Target, a bacterial ABM domain-containing protein: MSYKVVLVFDLVQGMADEELRRSQEDGSFPNLLAAQPGFREFELVKVNESKTLSIQTWETEKDWWQALETVRQQAASTAADPPRENILISRDFLGGWVKAHRAVGG

Starting binder, an antibody Fv: VH: QVQLVQSGAEVKKPGSSVKVSCKASGYTFTFPGINWVRQAPGQGLEWMGRVFLDSGETDYAEKFKKRVTITADKSTSTAYMELSSLRSEDTAVYYCARTDLDYFDFAYWGQGTLVTVSS VL: EIVLTQSPDFQSVTPKEKVTITCSANSALAFVYWYQQKPDQSPKLWVHGDNSLASGVPSRFSGSGSGTDFTLTINSLEAEDAATYYCHHVLQGSTTFGGGTKVEIK

Predicted starting complex, target first:
Amino acid sequence: MSYKVVLVFDLVQGMADEELRRSQEDGSFPNLLAAQPGFREFELVKVNESKTLSIQTWETEKDWWQALETVRQQAASTAADPPRENILISRDFLGGWVKAHRAVGG
Amino acid sequence: QVQLVQSGAEVKKPGSSVKVSCKASGYTFTFPGINWVRQAPGQGLEWMGRVFLDSGETDYAEKFKKRVTITADKSTSTAYMELSSLRSEDTAVYYCARTDLDYFDFAYWGQGTLVTVSS
Amino acid sequence: EIVLTQSPDFQSVTPKEKVTITCSANSALAFVYWYQQKPDQSPKLWVHGDNSLASGVPSRFSGSGSGTDFTLTINSLEAEDAATYYCHHVLQGSTTFGGGTKVEIK
């Protein structure tokens, strides 16, 4: 059984591609999460020019919260100053347990 | 607005158990769990454990692991902390607390529940 | 196991003077949180891990430090600042409070 997390990012108009670019850098938040215990996978999705999603799969709910907590502390210790423009307007979080699963070829 | 409301004060005899409730309201869809912290008279804060309301998963401090049971009822958004084999040194105010989603500090605290253990 | 040691345990300080509270960790941490507690009240979040002040906290408070040594400072003590202050650290289910520092008005 796995835990799904969907983060929804509302961005400054026209900044979706820039957010996706930043998300793929070494030391980016998604890449730091991917190194944490219980991480399974993520997908980054462009919804439109001002909105992106991060869709993640974790072994458990606790693994997700502990990973987020750890990564925020890692980011704080490496981010001596904010070197660039903030393009995030707001962020929403949805999480839940997978209750149904369908495998192709199964 | 997030609020944490705890059950009322209790007086218990040594060897018995106590179960304190913590009802969350103003609940967002998910959050990183309800923590339990106690404070004996004139003493500091001591973390006991936590529970995640959606999954019921728990973490316990080693000191309390054998005597504490923390549970959740997500239909009522309520967490419970049960401490067994009570002793006089368990006399304390018991708090529930919830983390902030952005900072992970304990941003929201219940009002506290005084548990007095006396013969 | 993370241990947080606060110093001093107790301070009696003349109004308008500077108060310094230290929190020392037995291993390097990215940050600590600070709480204020008045008698017969629940603790209140006072300073976030990034040293920003919680809502409603006066600007005379500041947090600082890195590694193993962290400081909460009150630049000019006011009567309403008489309280006990706690540092706090959370990482991957490990949760530790400092022993507290009681501040009184002299």
């Amino acid at each position: 059984m796995s835990y799904k997390v969907v983060l929804v990012f509302d961005l400054v108009q026209g900044m979706a591609d820039e957010e996706l670019r930043r998300s793929q850098e070494d030391g980016s938040f998604p890449n730091l999460l991917a190194a944490q215990p219980g991480f399974r996978e993520f997908e980054l999705v462009k919804v439109n020019e001002s909105k992106t999603l991060s869709i993640q799969t974790w072994e458990t709910e606790k693994d997700w919260w502990q990973a987020l907590e750890t990564v925020r502390q890692q980011a704080a210790s490496t981010a001596a100053d904010p070197p660039r423009e903030n393009i995030l307007i707001s962020r929403d979080f949805l999480g839940g347990w997978v209750k149904a699963h369908r495998a192709v070829g199964g | 607005q997030v609020q944490l409301v705890q059950s009322g004060a209790e007086v218990k005899k040594p060897g018995s158990s106590v179960k304190v409730s913590c009802k969350a309201s103003g609940y967002t869809f998910t959050f990183p769990g309800i923590n339990w912290v106690r404070q004996a008279p004139g003493q500091g804060l001591e973390w006991m454990g936590r529970v995640f309301l959606d999954s019921g998963e728990t973490d316990y401090a080693e000191k309390f692991k054998k005597r504490v049971t923390i549970t959740a009822d997500k239909s009522t958004s309520t967490a419970y902390m049960e401490l067994s084999s009570l002793r006089s040194e368990d006399t304390a105010v018991y708090y529930c607390a919830r983390t902030d989603l952005d900072y992970f500090d304990f941003a929201y605290w219940g009002q506290g529940t005084l548990v007095t253990v006396s013969s | 196991e993370i241990v947080l040691t606060q110093s001093p345990d107790f301070q009696s300080v003349t109004p308008k003077e500077k108060v310094t509270i230290t929190c020392s960790a037995n291993s390097a941490l990215a940050f600590v949180y600070w709480y204020q507690q008045k008698p017969d009240q629940s603790p209140k979040l006072w300073v976030h891990g990034d040293n920003s002040l919680a809502s409603g906290v006066p600007s005379r408070f500041s947090g600082s430090g890195s590694g193993t040594d962290f400081t909460l400072t009150i630049n000019s003590l006011e009567a309403e600042d008489a309280a006990t202050y706690y540092c706090h650290h959370v990482l991957q289910g490990s949760t530790t409070f400092g022993g507290g520092t009681k501040v009184e008005i002299k």

The site centres on a helical stretch of the target, from E61 to A76, together with loop residue T60 and strand residues R91, F93, L94 and W97. Initially, CDR-H2 meets the start of that stretch, CDR-H3 its middle and the light chain its far end, while CDR-H1 reaches W65 and the strands. Binder residues carry H: (heavy) or L: (light) and are numbered sequentially along each chain; target residues have no prefix. All structures and effects on binding are computed, not measured.

In trial 1, introducing H:L53T/H:F104L/L:V90I is predicted to improve binding. In CDR-H3, leucine keeps the phenylalanine's packing against W65, L68, E69 and R72, so an aromatic ring seems unnecessary there. L:I90 still rests on E69 but loses the backbone hydrogen bond to Q73, and H:T53 only grazes E61. Elsewhere, H:F31 gains packing on W65 and F93, and H:R50 forms a salt bridge with E69. The three swaps, whose effects cannot be separated, enter the incumbent, the best design so far.

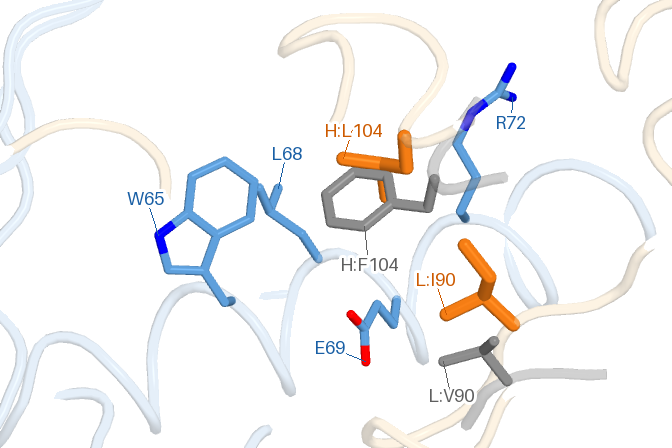
H:F104L and L:V90I beside W65, L68, E69 and R72, with old side chains gray, new ones orange and target residues blue. Each close-up shows one of several predicted models, with close polar atoms joined by dashes; a bond that most other predictions lack is treated as absent in the text.

In trial 2, the H:E57L/H:Y103F variant is computed to bind less strongly than the incumbent. H:L57 lies against T60 and K62 but cannot make the glutamate's hydrogen bond to the K62 backbone, a plausible cost. H:F103 loses the tyrosine's faint contact with R72, and H:F31 leaves W65.

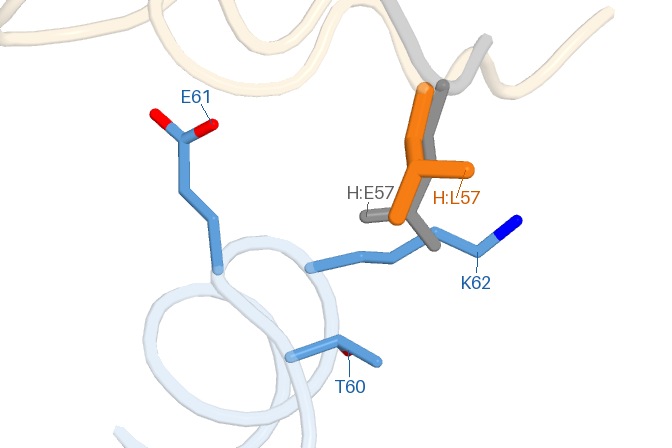
H:E57L with T60, E61 and K62.

In trial 3, H:F52G/L:L91A is a large setback for predicted binding. The H:F52 ring had covered E61, K62 and W65, and L:L91 had rested on T70. Both swaps remove hydrophobic bulk from the interface, which may be why the variant cannot be placed reliably on the target.

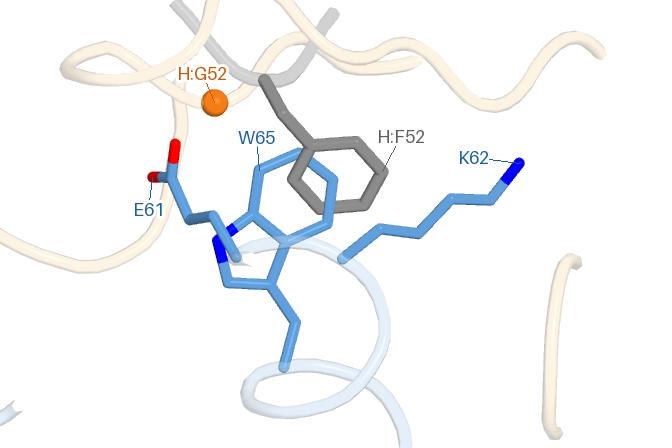
H:F52G with E61, K62 and W65.

In trial 4, the H:L101F/H:D102E/L:A30G variant is probably a stronger binder than the incumbent, according to the model. Where leucine touched W65 and F93, H:F101 also reaches L7, L68 and R91, suggesting room for a ring between helix and strands. H:E102 keeps the salt bridge with R91 and adds a backbone hydrogen bond to R72. L:G30 gives up alanine's packing on Q73 and A76 but retains the backbone bond to Q73. All three swaps are carried forward.

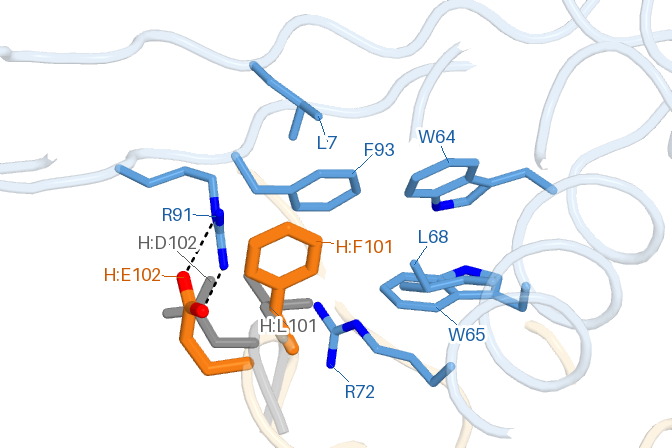
H:L101F and H:D102E among L7, W64, W65, L68, R72, R91 and F93.

In trial 5, the prediction is that H:F52S/H:D59G/L:G30L makes the binder much worse at holding the target. No dependable binding mode emerges. The swaps remove the H:F52 ring and the carboxylate that paired with K62 and hydrogen-bonded to Q66, while adding bulk near Q73; any of these could contribute.

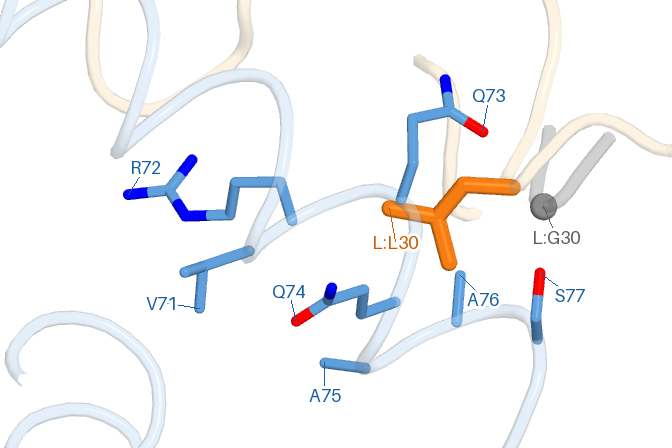
L:G30L, overlaid on the incumbent's pose, beside target residues V71 to S77.

In trial 6, introducing H:T58R/H:D59N is expected to weaken binding. H:R58 keeps the hydrogen bond to K62, which uses the binder's backbone. H:N59 still bonds to Q66 but, being neutral, loses the salt bridge with K62. That loss, with a new positive charge near the same lysine, offers a likely explanation.

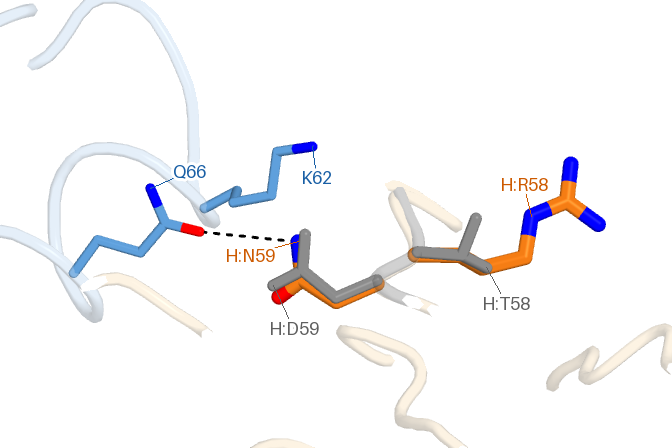
H:T58R and H:D59N with K62 and Q66.

In trial 7, the H:G33P/L:Q92K variant is computed to bind more strongly than the incumbent. Proline packs on W65 where glycine made no lasting contact, and may also stiffen CDR-H1. L:K92 keeps the packing on Q66 and the backbone bond to E69, but drops the hydrogen bond to T70. Meanwhile H:F31 gains L94, and H:F101 loses L7 and L68. The pair joins the incumbent.

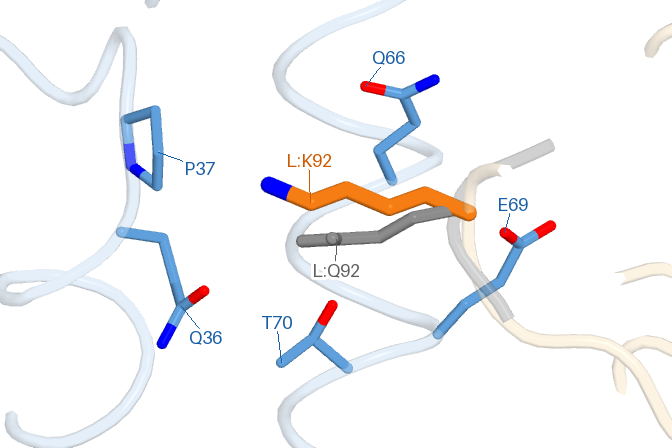
L:Q92K with Q36, P37, Q66, E69 and T70.

In trial 8, L:F31I/L:K92Q is a roughly neutral change for predicted binding. Isoleucine loses the ring's packing on R72, Q73 and A76 while keeping the backbone bond to Q73, and glutamine restores the bond to T70. Either these changes offset each other or neither matters much. The incumbent retains L:F31 and L:K92.

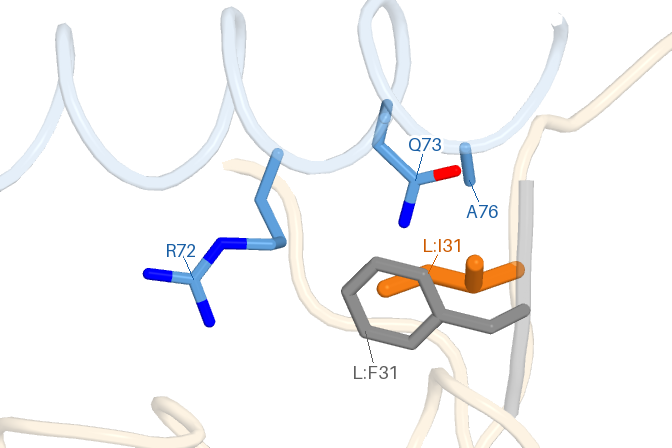
L:F31I with R72, Q73 and A76.

In trial 9, the H:E57I/H:D59H variant is modelled as a far weaker binder than the incumbent, and its position on the target is unresolved. H:E57 had hydrogen-bonded to T60 and the K62 backbone, despite lying near the like-charged E61, and H:D59 had engaged K62 and Q66. Removing both acids probably dismantles the polar network around K62.

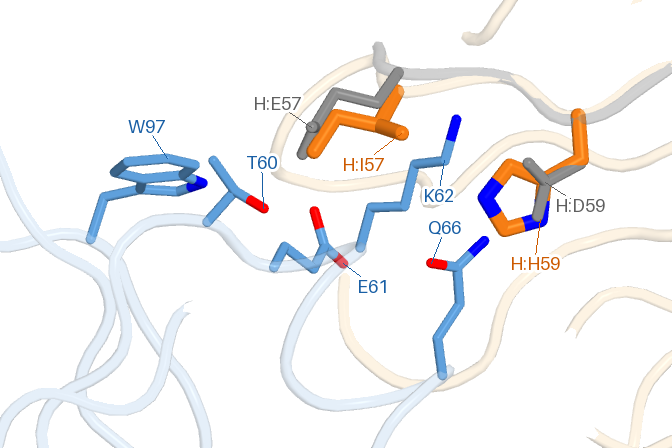
H:E57I and H:D59H, overlaid on the incumbent's pose, with T60, E61, K62, Q66 and W97.

In trial 10, H:F52W/H:D54G/L:G30K is predicted to leave the binder much worse at holding the target. Tryptophan keeps the phenylalanine's contacts and extends to Q66, but H:D59 loses its links to both K62 and Q66, perhaps displaced by the larger ring. H:G54 keeps the backbone bond to E61 but no longer packs on W97. L:K30 adds packing on Q73 and A76, which evidently does not compensate.

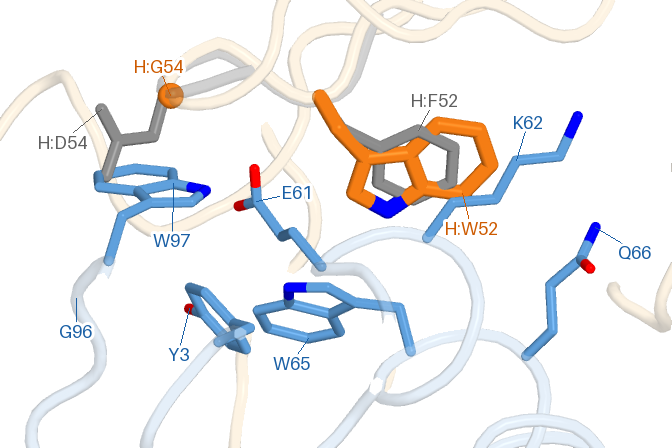
H:F52W and H:D54G with E61, K62, W65, Q66 and W97.

In trial 11, introducing H:F31I/H:P33L/L:L29H is expected to weaken binding greatly. H:F31 had packed against W64, W65, F93, L94 and G95, whereas isoleucine holds no stable contact. H:L33 still meets W65, and L:H29, like the leucine before it, only brushes Q73 and S77. The bonds from H:E57 to T60 and H:D59 to Q66 also disappear. Lost CDR-H1 packing is a plausible cause, although H:F29 picks up L94.

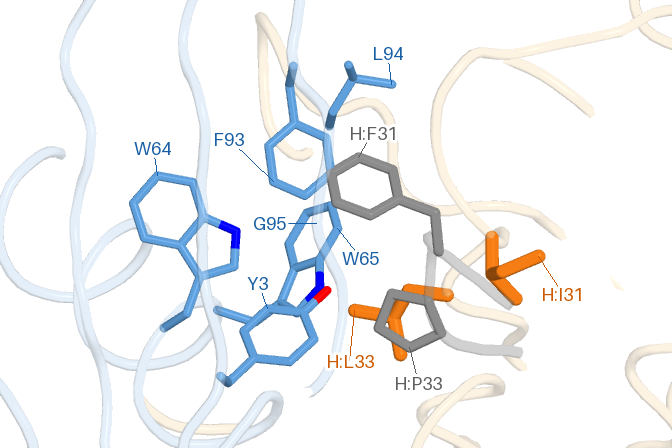
H:F31I and H:P33L with W64, W65, F93, L94 and G95.

In trial 12, the H:L104W/L:I90Y variant is computed to bind far less strongly than the incumbent. Tryptophan reaches the same residues as leucine, while tyrosine trades packing on E69 for glancing contacts with E69 and Q73. Two large rings near E69 may crowd the helix, consistent with CDR-H2 losing the bonds from H:D54 to E61 and H:D59 to Q66.

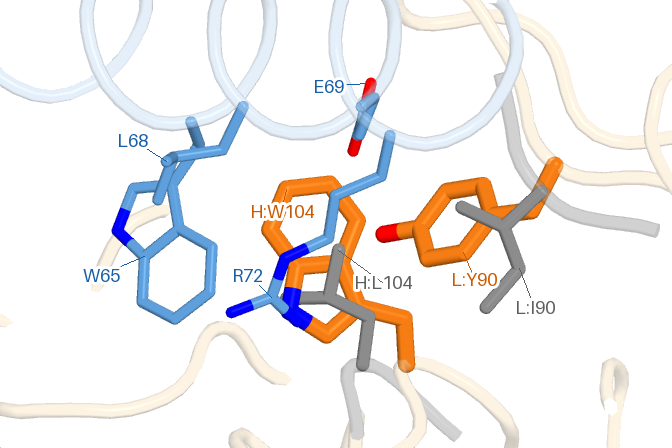
H:L104W and L:I90Y with W65, L68, E69 and R72.

In trial 13, H:E57D/H:L104E/L:I90A is a setback for predicted binding. The shorter H:D57 still touches K62 but loses the hydrogen bonds to T60 and the K62 backbone, so charge alone seems insufficient there. H:E104 gains a salt bridge with R72 and a bond to the E69 backbone, but abandons W65. L:A90 no longer packs on E69. The new polar contacts apparently do not repay these losses.

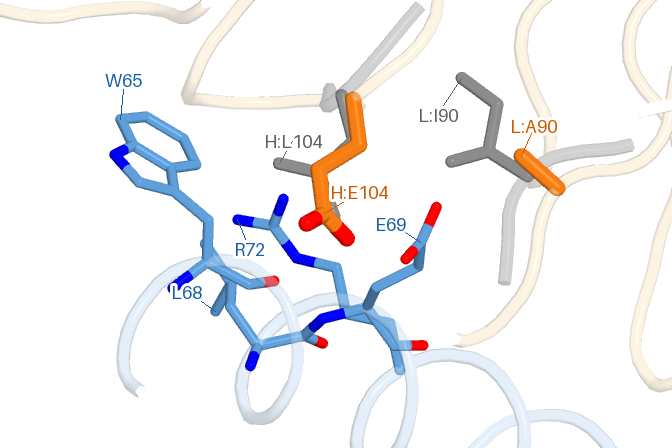
H:L104E and L:I90A with W65, L68, E69 and R72.

In trial 14, the H:D59L/L:L91F variant is probably a weaker binder than the incumbent, according to the model. H:L59 makes no persistent contact, forfeiting the links to K62 and Q66. L:F91 exchanges packing on E69 and T70 for a backbone bond to E69. The salt bridge between H:R50 and E69 also breaks, though H:E102 gains one with R72. As in trial 6, losing the acid beside K62 may contribute.

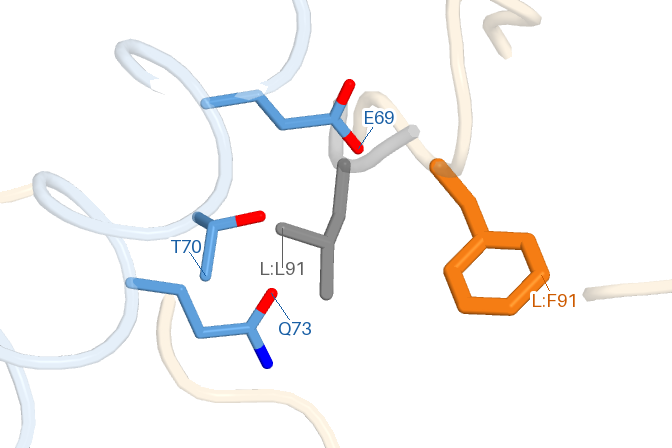
L:L91F with E69, T70 and Q73.

In trial 15, the prediction is that H:F31Y/H:F52S/L:G30F makes the binder much worse at holding the target. The swaps add a hydroxyl to the ring lying against F93 to G95, put a ring near Q73 and strip another from E61, K62 and W65. The complex cannot be modelled with confidence, as in trials 3 and 5, which makes the shared shrinking of H:F52 the leading suspect.

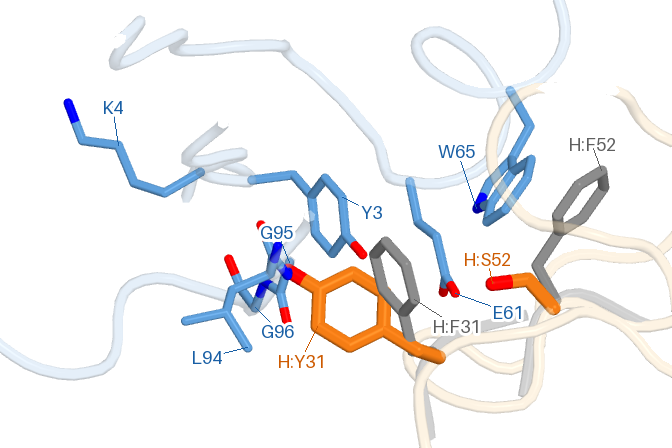
H:F31Y and H:F52S, overlaid on the incumbent's pose, with Y3, E61, W65, L94 and G95.

In trial 16, introducing L:L29I/L:G30Y is expected to weaken binding. L:I29 remains peripheral, and L:Y30 keeps the backbone bond to Q73 while adding packing on Q73 and A76. Elsewhere, H:F31 loses L94 and L:K92 loses Q66, while H:F101 regains L68. The contacts do not clearly explain the result.

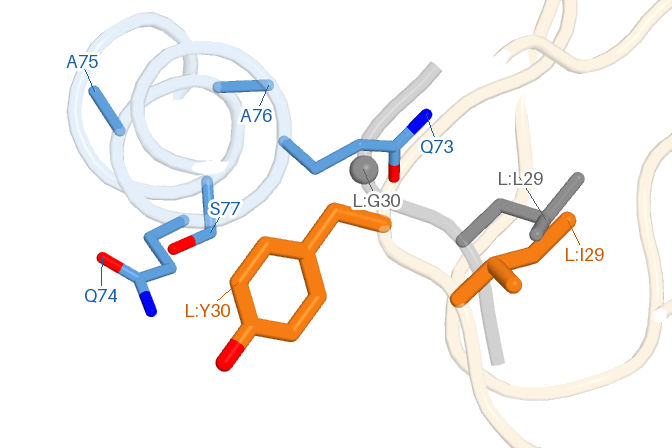
L:L29I and L:G30Y beside target residues Q73 to S77.

In trial 17, the H:F31L/H:P32Y variant is computed to bind more strongly than the incumbent. Unlike the isoleucine of trial 11, leucine stays on F93, L94 and G95, though it releases W64 and W65. H:Y32 packs on W65 and F93, where proline had only skimmed W65, and H:F101 gains L7, W64 and L68. The pair may let these side chains share the hydrophobic surface more effectively, and both swaps are kept.

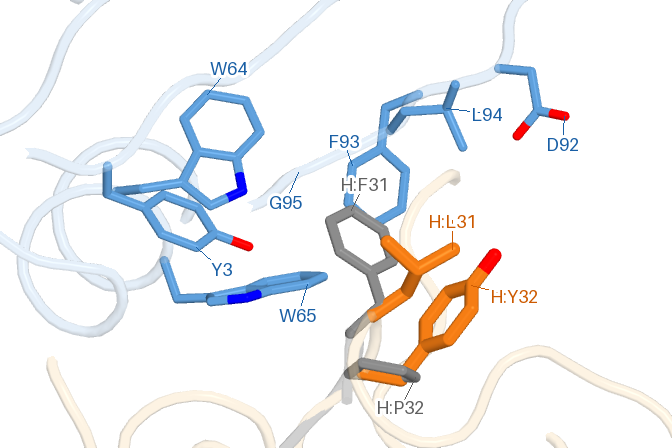
H:F31L and H:P32Y with W64, W65, F93, L94 and G95.

In trial 18, H:F101L/H:E102D/H:L104V is a setback for predicted binding. H:L101 touches only F93, whereas the ring also reached L7, W64, W65, L68 and R91. H:V104 keeps L68 and E69 but loses W65 and R72. H:D102 preserves both the R91 salt bridge and the backbone bond to R72, so reduced hydrophobic packing is the likelier cause.

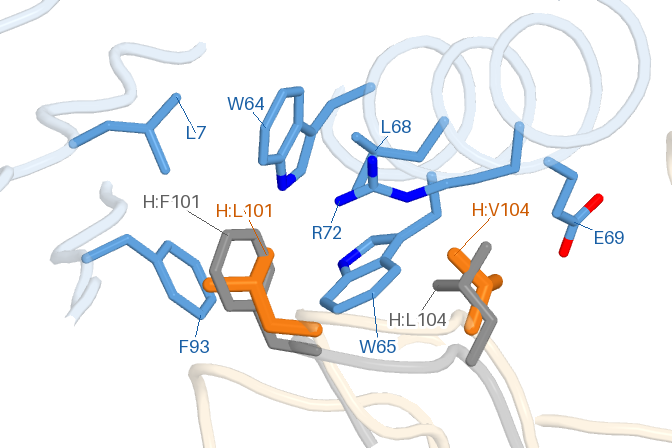
H:F101L and H:L104V with L7, W64, W65, L68, E69, R72 and F93.

The best design overall is that of trial 17, which combines H:F31L/H:P32Y/H:G33P/H:L53T/H:L101F/H:D102E/H:F104L with L:A30G/L:V90I/L:Q92K. Its interface is modelled with confidence, and it is predicted to bind far better than the starting Fv.

Final binder: VH: QVQLVQSGAEVKKPGSSVKVSCKASGYTFTLYPINWVRQAPGQGLEWMGRVFTDSGETDYAEKFKKRVTITADKSTSTAYMELSSLRSEDTAVYYCARTDFEYLDFAYWGQGTLVTVSS VL: EIVLTQSPDFQSVTPKEKVTITCSANSALGFVYWYQQKPDQSPKLWVHGDNSLASGVPSRFSGSGSGTDFTLTINSLEAEDAATYYCHHILKGSTTFGGGTKVEIK

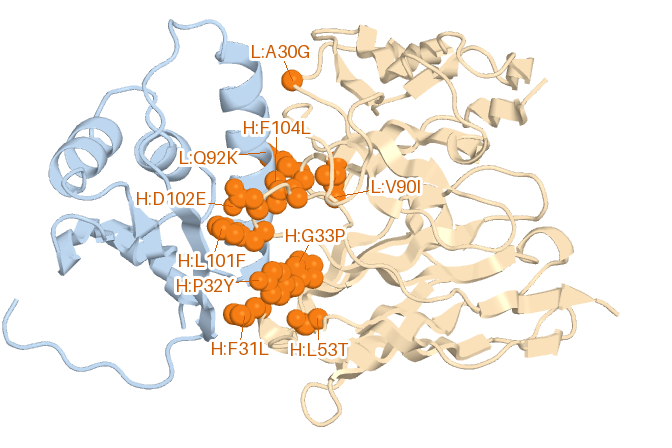
The final complex, with the target pale blue, the binder pale orange and side chains that differ from the start as orange spheres.

Because every trial combines swaps, preferences at single positions remain inferences. The predictions chiefly favor well-fitted hydrophobic cover of W65 and its neighbours: phenylalanine at H:52 and H:101, tyrosine at H:32, proline at H:33 and leucine at H:104, with leucine at H:31 extending onto F93 to G95. Around this core they favor glutamate at H:57 for T60 and the K62 backbone, aspartate at H:59 for K62 and Q66, and an acid at H:102 for R91. H:R50 pairs with E69, although it was never varied. In the light chain, they favor medium-sized aliphatic residues at L:90 and L:91 against E69 and T70, and glycine at L:30 beside Q73, while L:31 and L:92 appear more tolerant.

The predictions disfavor variants that shrink or enlarge H:F52, replace either H:E57 or H:D59, put tryptophan, glutamate or valine at H:104, or add a large side chain at L:30. On this target, extra contacts appear to help only when the packing around W65 and the polar network around K62 are preserved.